An arginine on a short helical stretch marks the site we are looking at, with an aspartate just before it and another two places after. The target is the enamine deaminase RidA from Actinomycetota, and the binder is a nanobody. None of these nanobodies has been made or assayed, so every structure and binding effect is a prediction.

Target sequence: MGERQIVEVEGLAPPGTSYSHGVVGDGRFLYVAGQVGLGSDRVLIGDDAESQARQAFANVRAVLAGAGCDFSSVVKLTTYLTDRADYPAVAKARADFITAPFPASTAIVVAGLPDPRYLVEIDAVAVVPR

Starting nanobody: QVQLQESGGGLVQAGGSLRLSCAKSGRSTGPDGMGWFRQAPGKEREFVAAISWYTERTNYADSVKGRFTILRDKGMNTAYLQMNSLEPEDTAVYYCAAIYFDYFDDEEEYFWGQGTQVTVSS

Co-folded model of the target and the binder:
């Protein structure tokens, strides 16, 4: 099982509710390709950000499971949004999959994703058990 | 310290139109969104329409789709609700809301106007 260490930083404001400032990983790295709200049949799940985010997180979970791990192995999470107003819905979905101790995290509002129906995309880096 | 000044309510006959305005002040940063909710006597407050402040993406309750249009003027810090084809069932106090997200703490913060009465007579 890969090991994560949360970095504590005295000279920085405490991290927010759902991320760590830094995470040191020990093991082999798994890079999870960006996941969107497509089901296994490549049908888009819902037309709202919460439904798409929940499916995208479920897809990340499936990739992690294929490597023998889960979200507790994730060191870095990156979230892409097309509208900042969707962030609360995405954060709500995220909370069902990720609990403390949290990965390092970045969320970015982008001009668009490759298909205009995609509202959210999520990728991750994890440490895989030896 | 967000303050919302609502205007444009009143009495109108069924089939008529009204335009509500909501001017935001008290914070220099724009909201994440603005919208309207309404509350008829004896009922819970219900969503009417919202606009994402930076992208102008809109959402409407099914009961008002095709009849109501939400717009915003970023320079005036003002949202507008154009209400057409009004029905007696649209009678309510309409509340403007400004929505800010605290991305650090993952919390929504709503600021509400005092409400403006819309009355649609048959």
């Amino acid at each position: 099982m890969g090991e994560r260490q949360i970095v504590e930083v005295e000279g920085l404001a405490p991290p927010g509710t759902s991320y760590s400032h830094g995470v040191v990983g020990d093991g082999r790295f798994l890079y999870v390709a960006g996941q969107v709200g497509l089901g296994s049949d490549r049908v888009l799940i819902g037309d709202d950000a919460e439904s798409q985010a929940r499916q995208a997180f479920a897809n990340v979970r499936a990739v992690l499971a294929g490597a023998g791990c889960d979200f507790s192995s994730v060191v870095k999470l990156t979230t892409y949004l097309t509208d900042r107003a969707d962030y609360p819905a995405v954060a709500k979905a995220r909370a069902d999959f990720i609990t403390a101790p949290f990965p390092a995290s970045t969320a970015i509002v982008v001009a668009g994703l490759p298909d205009p129906r995609y509202l959210v995309e999520i990728d991750a880096v994890a440490v895989v058990p030896r | 310290q967000v303050q919302l000044q609502e205007s444009g309510g009143g009495l109108v006959q069924a089939g008529g139109s009204l335009r509500l305005s909501c001017a935001k002040s008290g914070r220099s940063t724009g909201p994440d969104g603005m919208g309207w909710f309404r509350q008829a006597p004896g009922k819970e407050r219900e969503f009417v329409a919202a606009i994402s402040w930076y992208t102008e993406r809109t959402n409407y309750a099914d009961s008002v789709k095709g009849r109501f249009t939400i717009l915003r003027d970023k320079g005036m810090n003002t949202a507008y609700l154009q209400m057409n084809s009004l029905e007696p069932e649209d009678t309510a106090v309409y509340y403007c809301a400004a929505i800010y997200f605290d991305y650090f703490d993952d919390e929504e913060e709503y600021f509400w106007g005092q409400g403006t009465q819309v009355t649609v007579s048959s």

Numbering is sequential along each chain, without an antibody scheme. That arginine is the target's R84, flanked by D83 and D86. The nanobody's CDR1 and CDR2 meet this charged patch, while CDR3 covers the target's Y87 and P88 and reaches a loop around T17. Mutations are always in the nanobody, and each step is compared with the parent, the best design so far.

We begin with R57Y/F104T, and predicted affinity falls sharply. In the parent, R57 of CDR2 forms salt bridges with the target's D83 and D86, while F104 of CDR3 rests against the target's P15 and G16. The mutant has no reliable pose, so we cannot say whether the missing charge or the missing ring matters more.

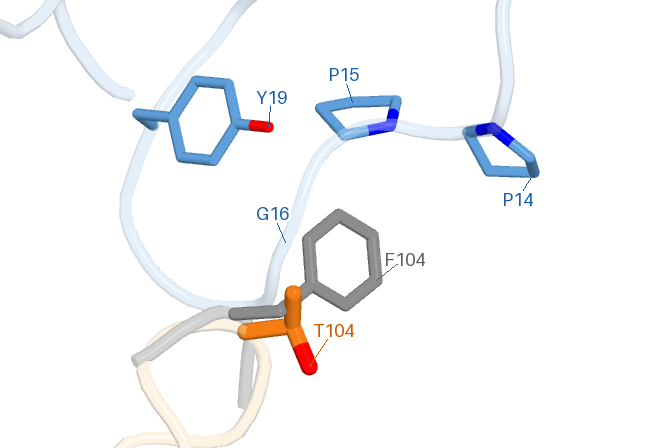
F104T near target residues P14, P15, G16 and Y19, with the old side chain gray, the new one orange and the target blue. Throughout, dashed lines are the polar contacts of just the one model drawn; some don't hold up in repeat predictions, and the text doesn't count them.

Y103F/E108R gives a predicted loss. The nanobody's Y103 lies against the target's Y87 and hydrogen-bonds to the R84 backbone, and its E108 touches the target's P88. We remove a hydroxyl and reverse a charge together, and with no trustworthy pose, the cause stays open.

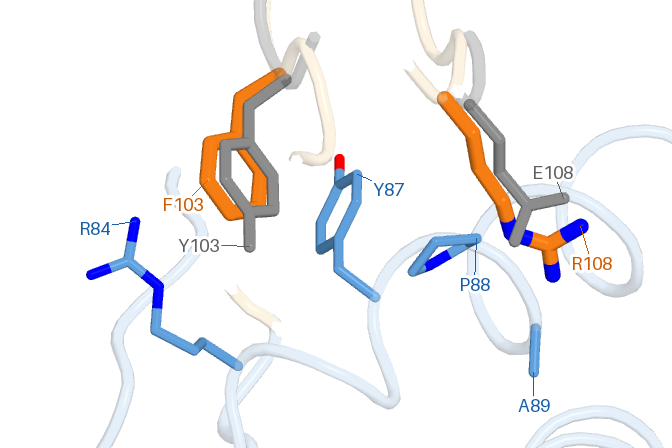
Y103F/E108R beside the target's R84, Y87 and P88.

With Y54D/D106E, predicted affinity rises. Tyrosine 54 only leans on the target's R84, whereas aspartate adds a salt bridge, and the nanobody's P31 gains a backbone hydrogen bond to that same arginine. At 106, glutamate keeps the hydrogen bond to the target's S18 and, being one carbon longer, reaches R94 for a salt bridge and Y87 for a hydrogen bond. Either new charge pair could contribute, and both mutations go into the new parent.

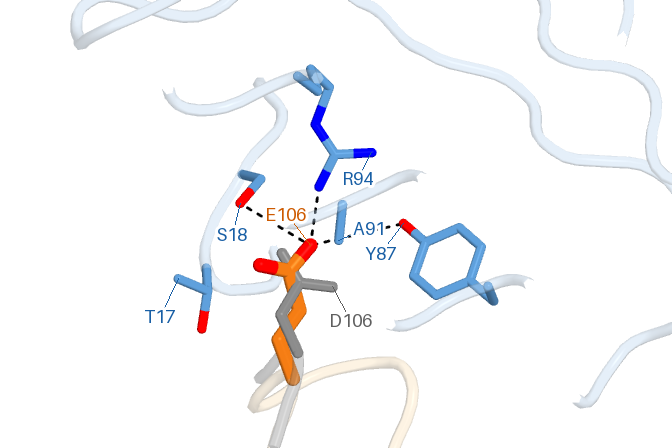
D106E among the target's T17, S18, Y87, A91 and R94.

Next comes D54S, and predicted affinity decreases. Serine finds a hydrogen bond to the target's D83 but gives up both the packing and the salt bridge with R84. A neutral hydrogen bond seems a poor trade for that charge pair, so we keep aspartate.

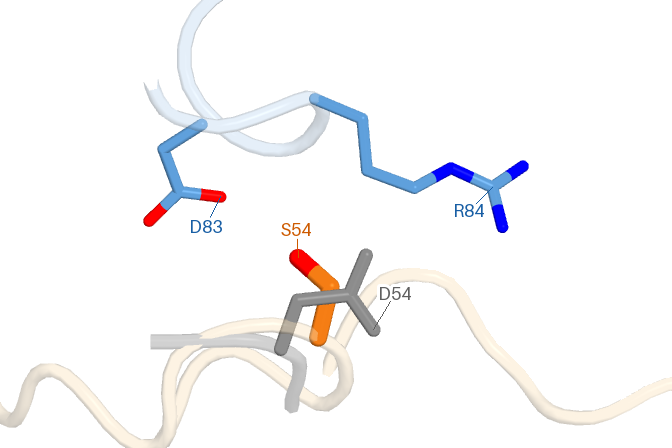
D54S next to the target's D83 and R84.

Y103H leaves predicted affinity about where it is. Histidine lies against the target's Y87 as tyrosine does, suggesting that a smaller ring can do this job. The nanobody's E106 loses its hydrogen bond to Y87 at no evident cost. Tyrosine stays.

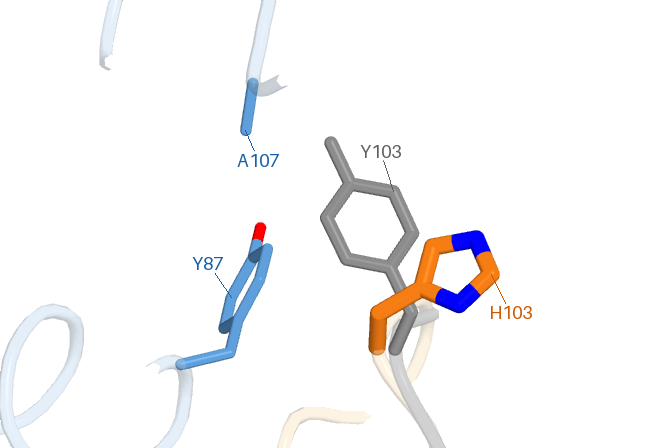
Y103H with the target's Y87 and A107.

For D105E, we see no real predicted change. Both residues hydrogen-bond to the target's T17 through their own backbone, so side-chain length plausibly matters little. The parent stands.

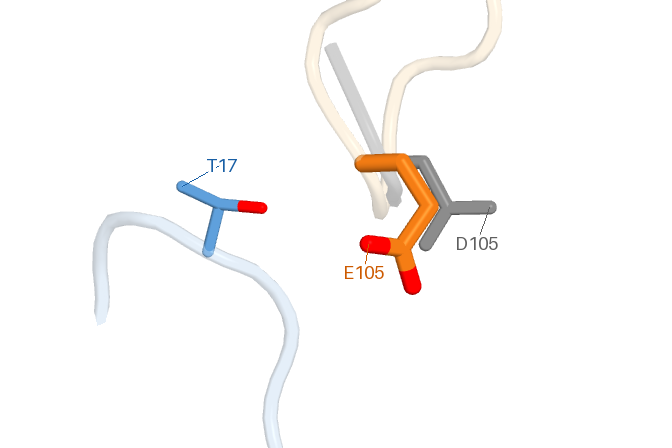
D105E alongside the target's T17.

After F101Y, predicted affinity holds steady. Either ring in this CDR3 position covers the target's Y87 and P88, and the added hydroxyl finds no partner on the target. The bond from the nanobody's E106 to Y87 drops out again, and we stay with phenylalanine.

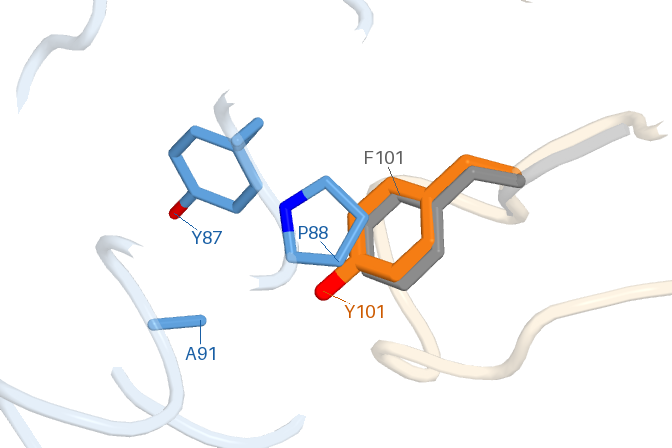
F101Y facing the target's Y87, P88 and A91.

F101L/F104N brings a large predicted loss. Two aromatic rings go at once, one from the target's Y87 and P88, the other from G16. Without them CDR3 may seat poorly, but the pose is too uncertain to show that or to separate the mutations.

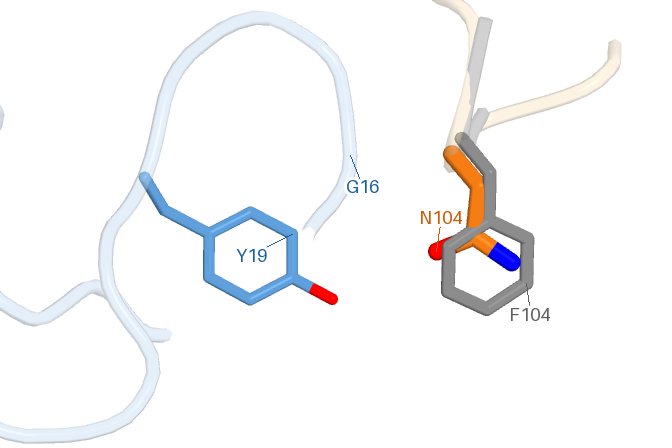
F104N near the target's G16 and Y19.

When we try R57Y/F104M, predicted affinity falls steeply, again without a dependable pose. Methionine is hydrophobic but lacks the flat face that phenylalanine offers the target's G16, and tyrosine cannot form salt bridges with D83 and D86. Each replacement of F104 has come with a second mutation, so its own importance remains an inference.

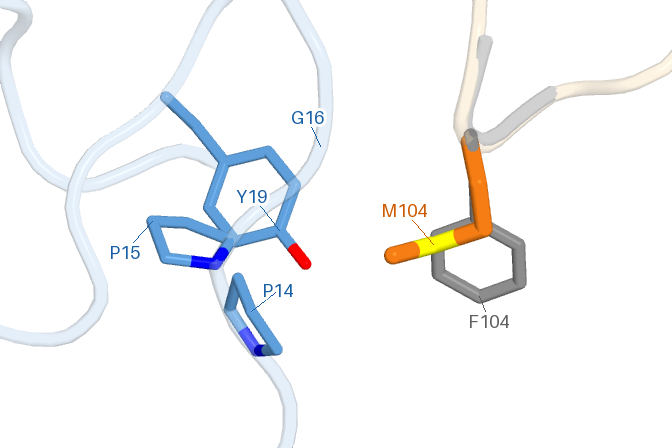
F104M by the target's P14, P15, G16 and Y19.

D32Y/D54S comes out roughly level in predicted affinity. In CDR1, tyrosine trades aspartate's salt bridge with the target's R84 for packing across R84, A85 and P88. Serine 54 again bonds to the target's D83, and the nanobody's P31 loses its backbone bond to R84. Remember that D54S alone is a predicted loss on this same parent, so the tyrosine appears to make up the difference. We carry neither forward.

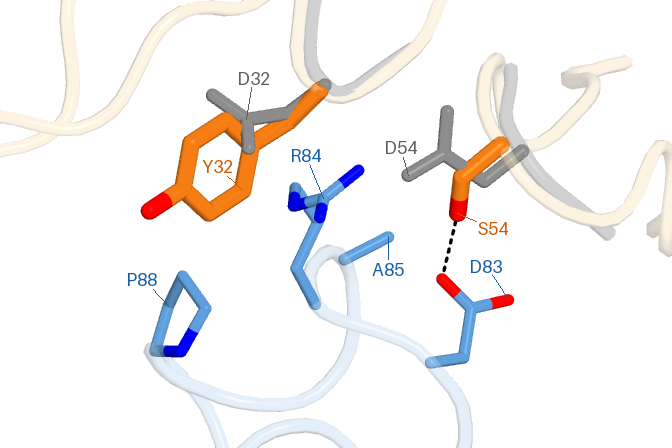
D32Y/D54S around the target's D83, R84, A85 and P88.

With D32I alone, predicted affinity increases. Isoleucine also gives up the salt bridge and settles against the target's R84, A85 and P88, while the nanobody's D54 is still there to pair with the arginine. Alanine, proline and the stem of an arginine offer mostly hydrocarbon, which probably explains why both isoleucine and tyrosine suit this spot. The predicted gain comes even though D54 now sits near the like charge of the target's D83 and E106 loses its bond to Y87. This is our new parent.

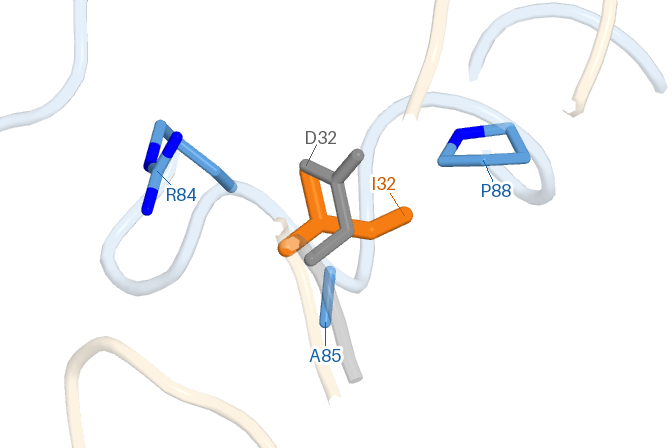
D32I against the target's R84, A85 and P88.

Now F101P, and predicted affinity falls a long way. Proline makes no lasting contact where phenylalanine covers the target's Y87 and P88, and it may also distort CDR3. The nanobody's G30 loses a backbone bond to the target's R84. Its E106 regains the bond to Y87 and touches A91, which evidently cannot compensate.

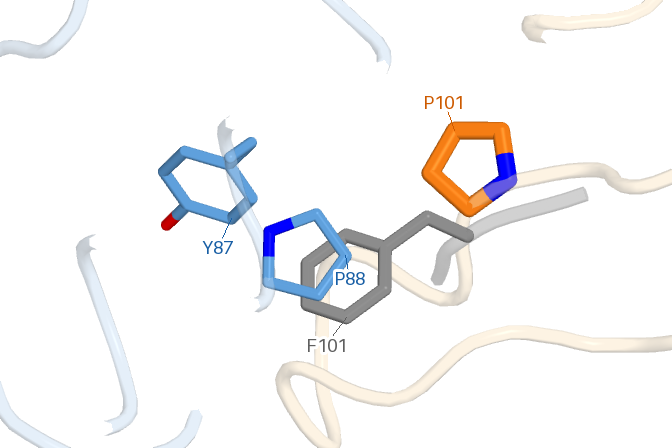
F101P opposite the target's Y87 and P88.

P31V makes little predicted difference. Valine only grazes the target's R84, and the backbone hydrogen bonds from nanobody positions 30 and 31 both disappear. Those bonds seem to add little, though with nothing gained we keep proline.

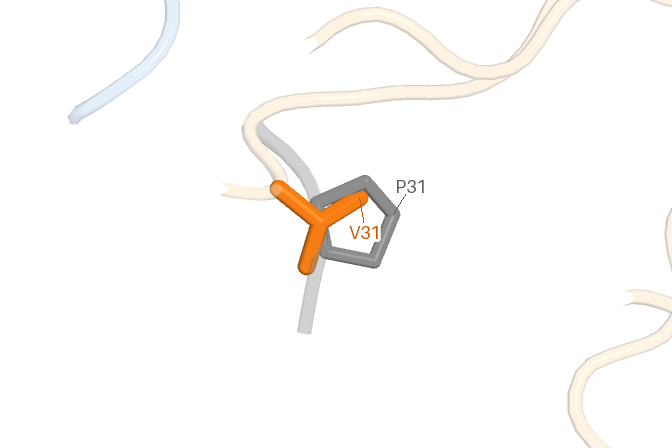
P31V, with no target residue close enough to be drawn.

G33R yields a predicted gain. Glycine has no steady contact with the target, whereas arginine lies along A85 and hydrogen-bonds to its backbone. The benefit likely comes from a long side chain reaching unused surface, since no salt bridge appears. R33 joins the parent.

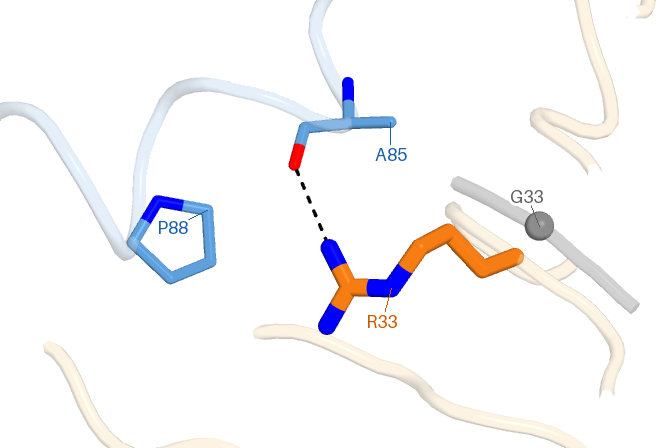
G33R near the target's A85 and P88.

With G30D, predicted affinity is essentially unchanged. You might expect another acid to pair with the target's R84, but aspartate hardly reaches it, and glycine's backbone hydrogen bond is lost. Being near an opposite charge does not guarantee a salt bridge. Glycine stays.

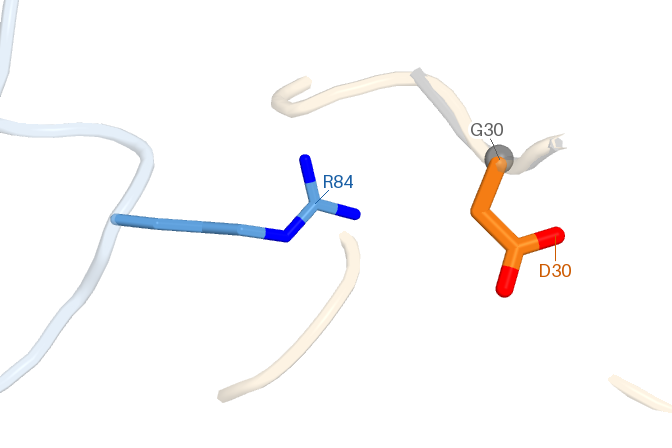
G30D near the target's R84.

R57K also leaves predicted affinity much the same. Lysine keeps the positive charge, yet loses the salt bridges to the target's D83 and D86 and merely brushes D47 and L119. The contacts do not explain why this costs so little, and they warn us against blaming the R57Y results on lost salt bridges alone. We retain arginine.

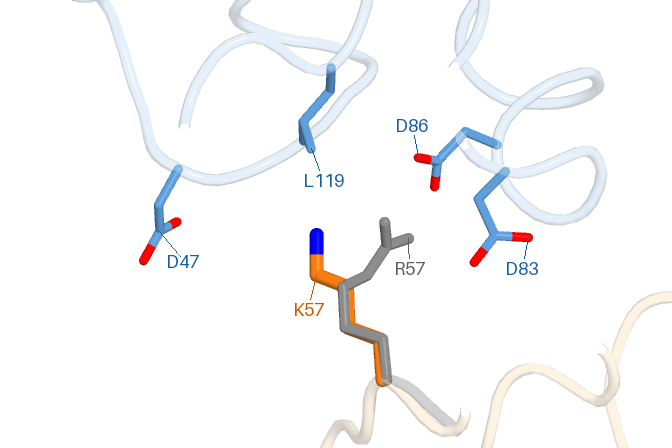
R57K among the target's D47, D83, D86 and L119.

The best design overall therefore carries D32I/G33R/Y54D/D106E. Its predicted affinity is far above that of the starting nanobody, and its interface is modelled with confidence.

Final nanobody: QVQLQESGGGLVQAGGSLRLSCAKSGRSTGPIRMGWFRQAPGKEREFVAAISWDTERTNYADSVKGRFTILRDKGMNTAYLQMNSLEPEDTAVYYCAAIYFDYFDEEEEYFWGQGTQVTVSS

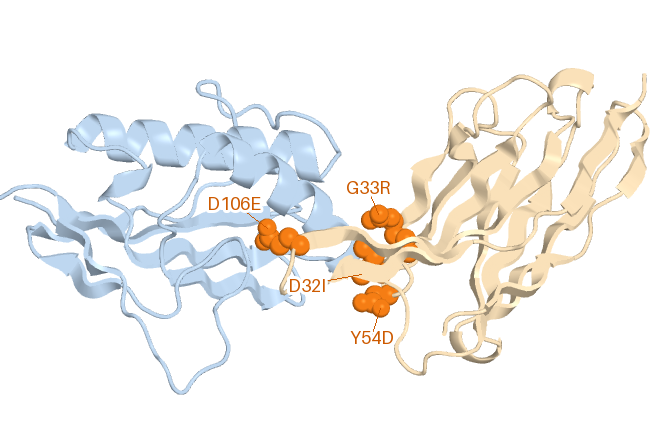
The whole final complex, with the target pale blue, the nanobody pale orange and the side chains that differ from the start as orange spheres.

So what does this target want? Around its R84, the predictions favor a division of labor: an acid at nanobody position 54 to pair with the charge, a hydrophobic side chain at 32 to cover R84, A85 and P88, and an arginine at 33 to reach the A85 backbone. The nanobody's S52 and T55 hydrogen-bond to the target's D83, though neither is varied here, and position 57 accepts either arginine or lysine.

In CDR3, the predictions favor an aromatic ring at 101 over the target's Y87 and P88, with tyrosine or histidine at 103. Glutamate at 106 reaches the target's S18 and R94, although its predicted benefit is seen only together with Y54D. Positions 104 and 105 hold the target's T17 through their backbones, and phenylalanine is the safest choice at 104. The changes to avoid are proline at 101, serine at 54 on its own, Y103F/E108R, and the pairs that replace F104 along with R57 or F101.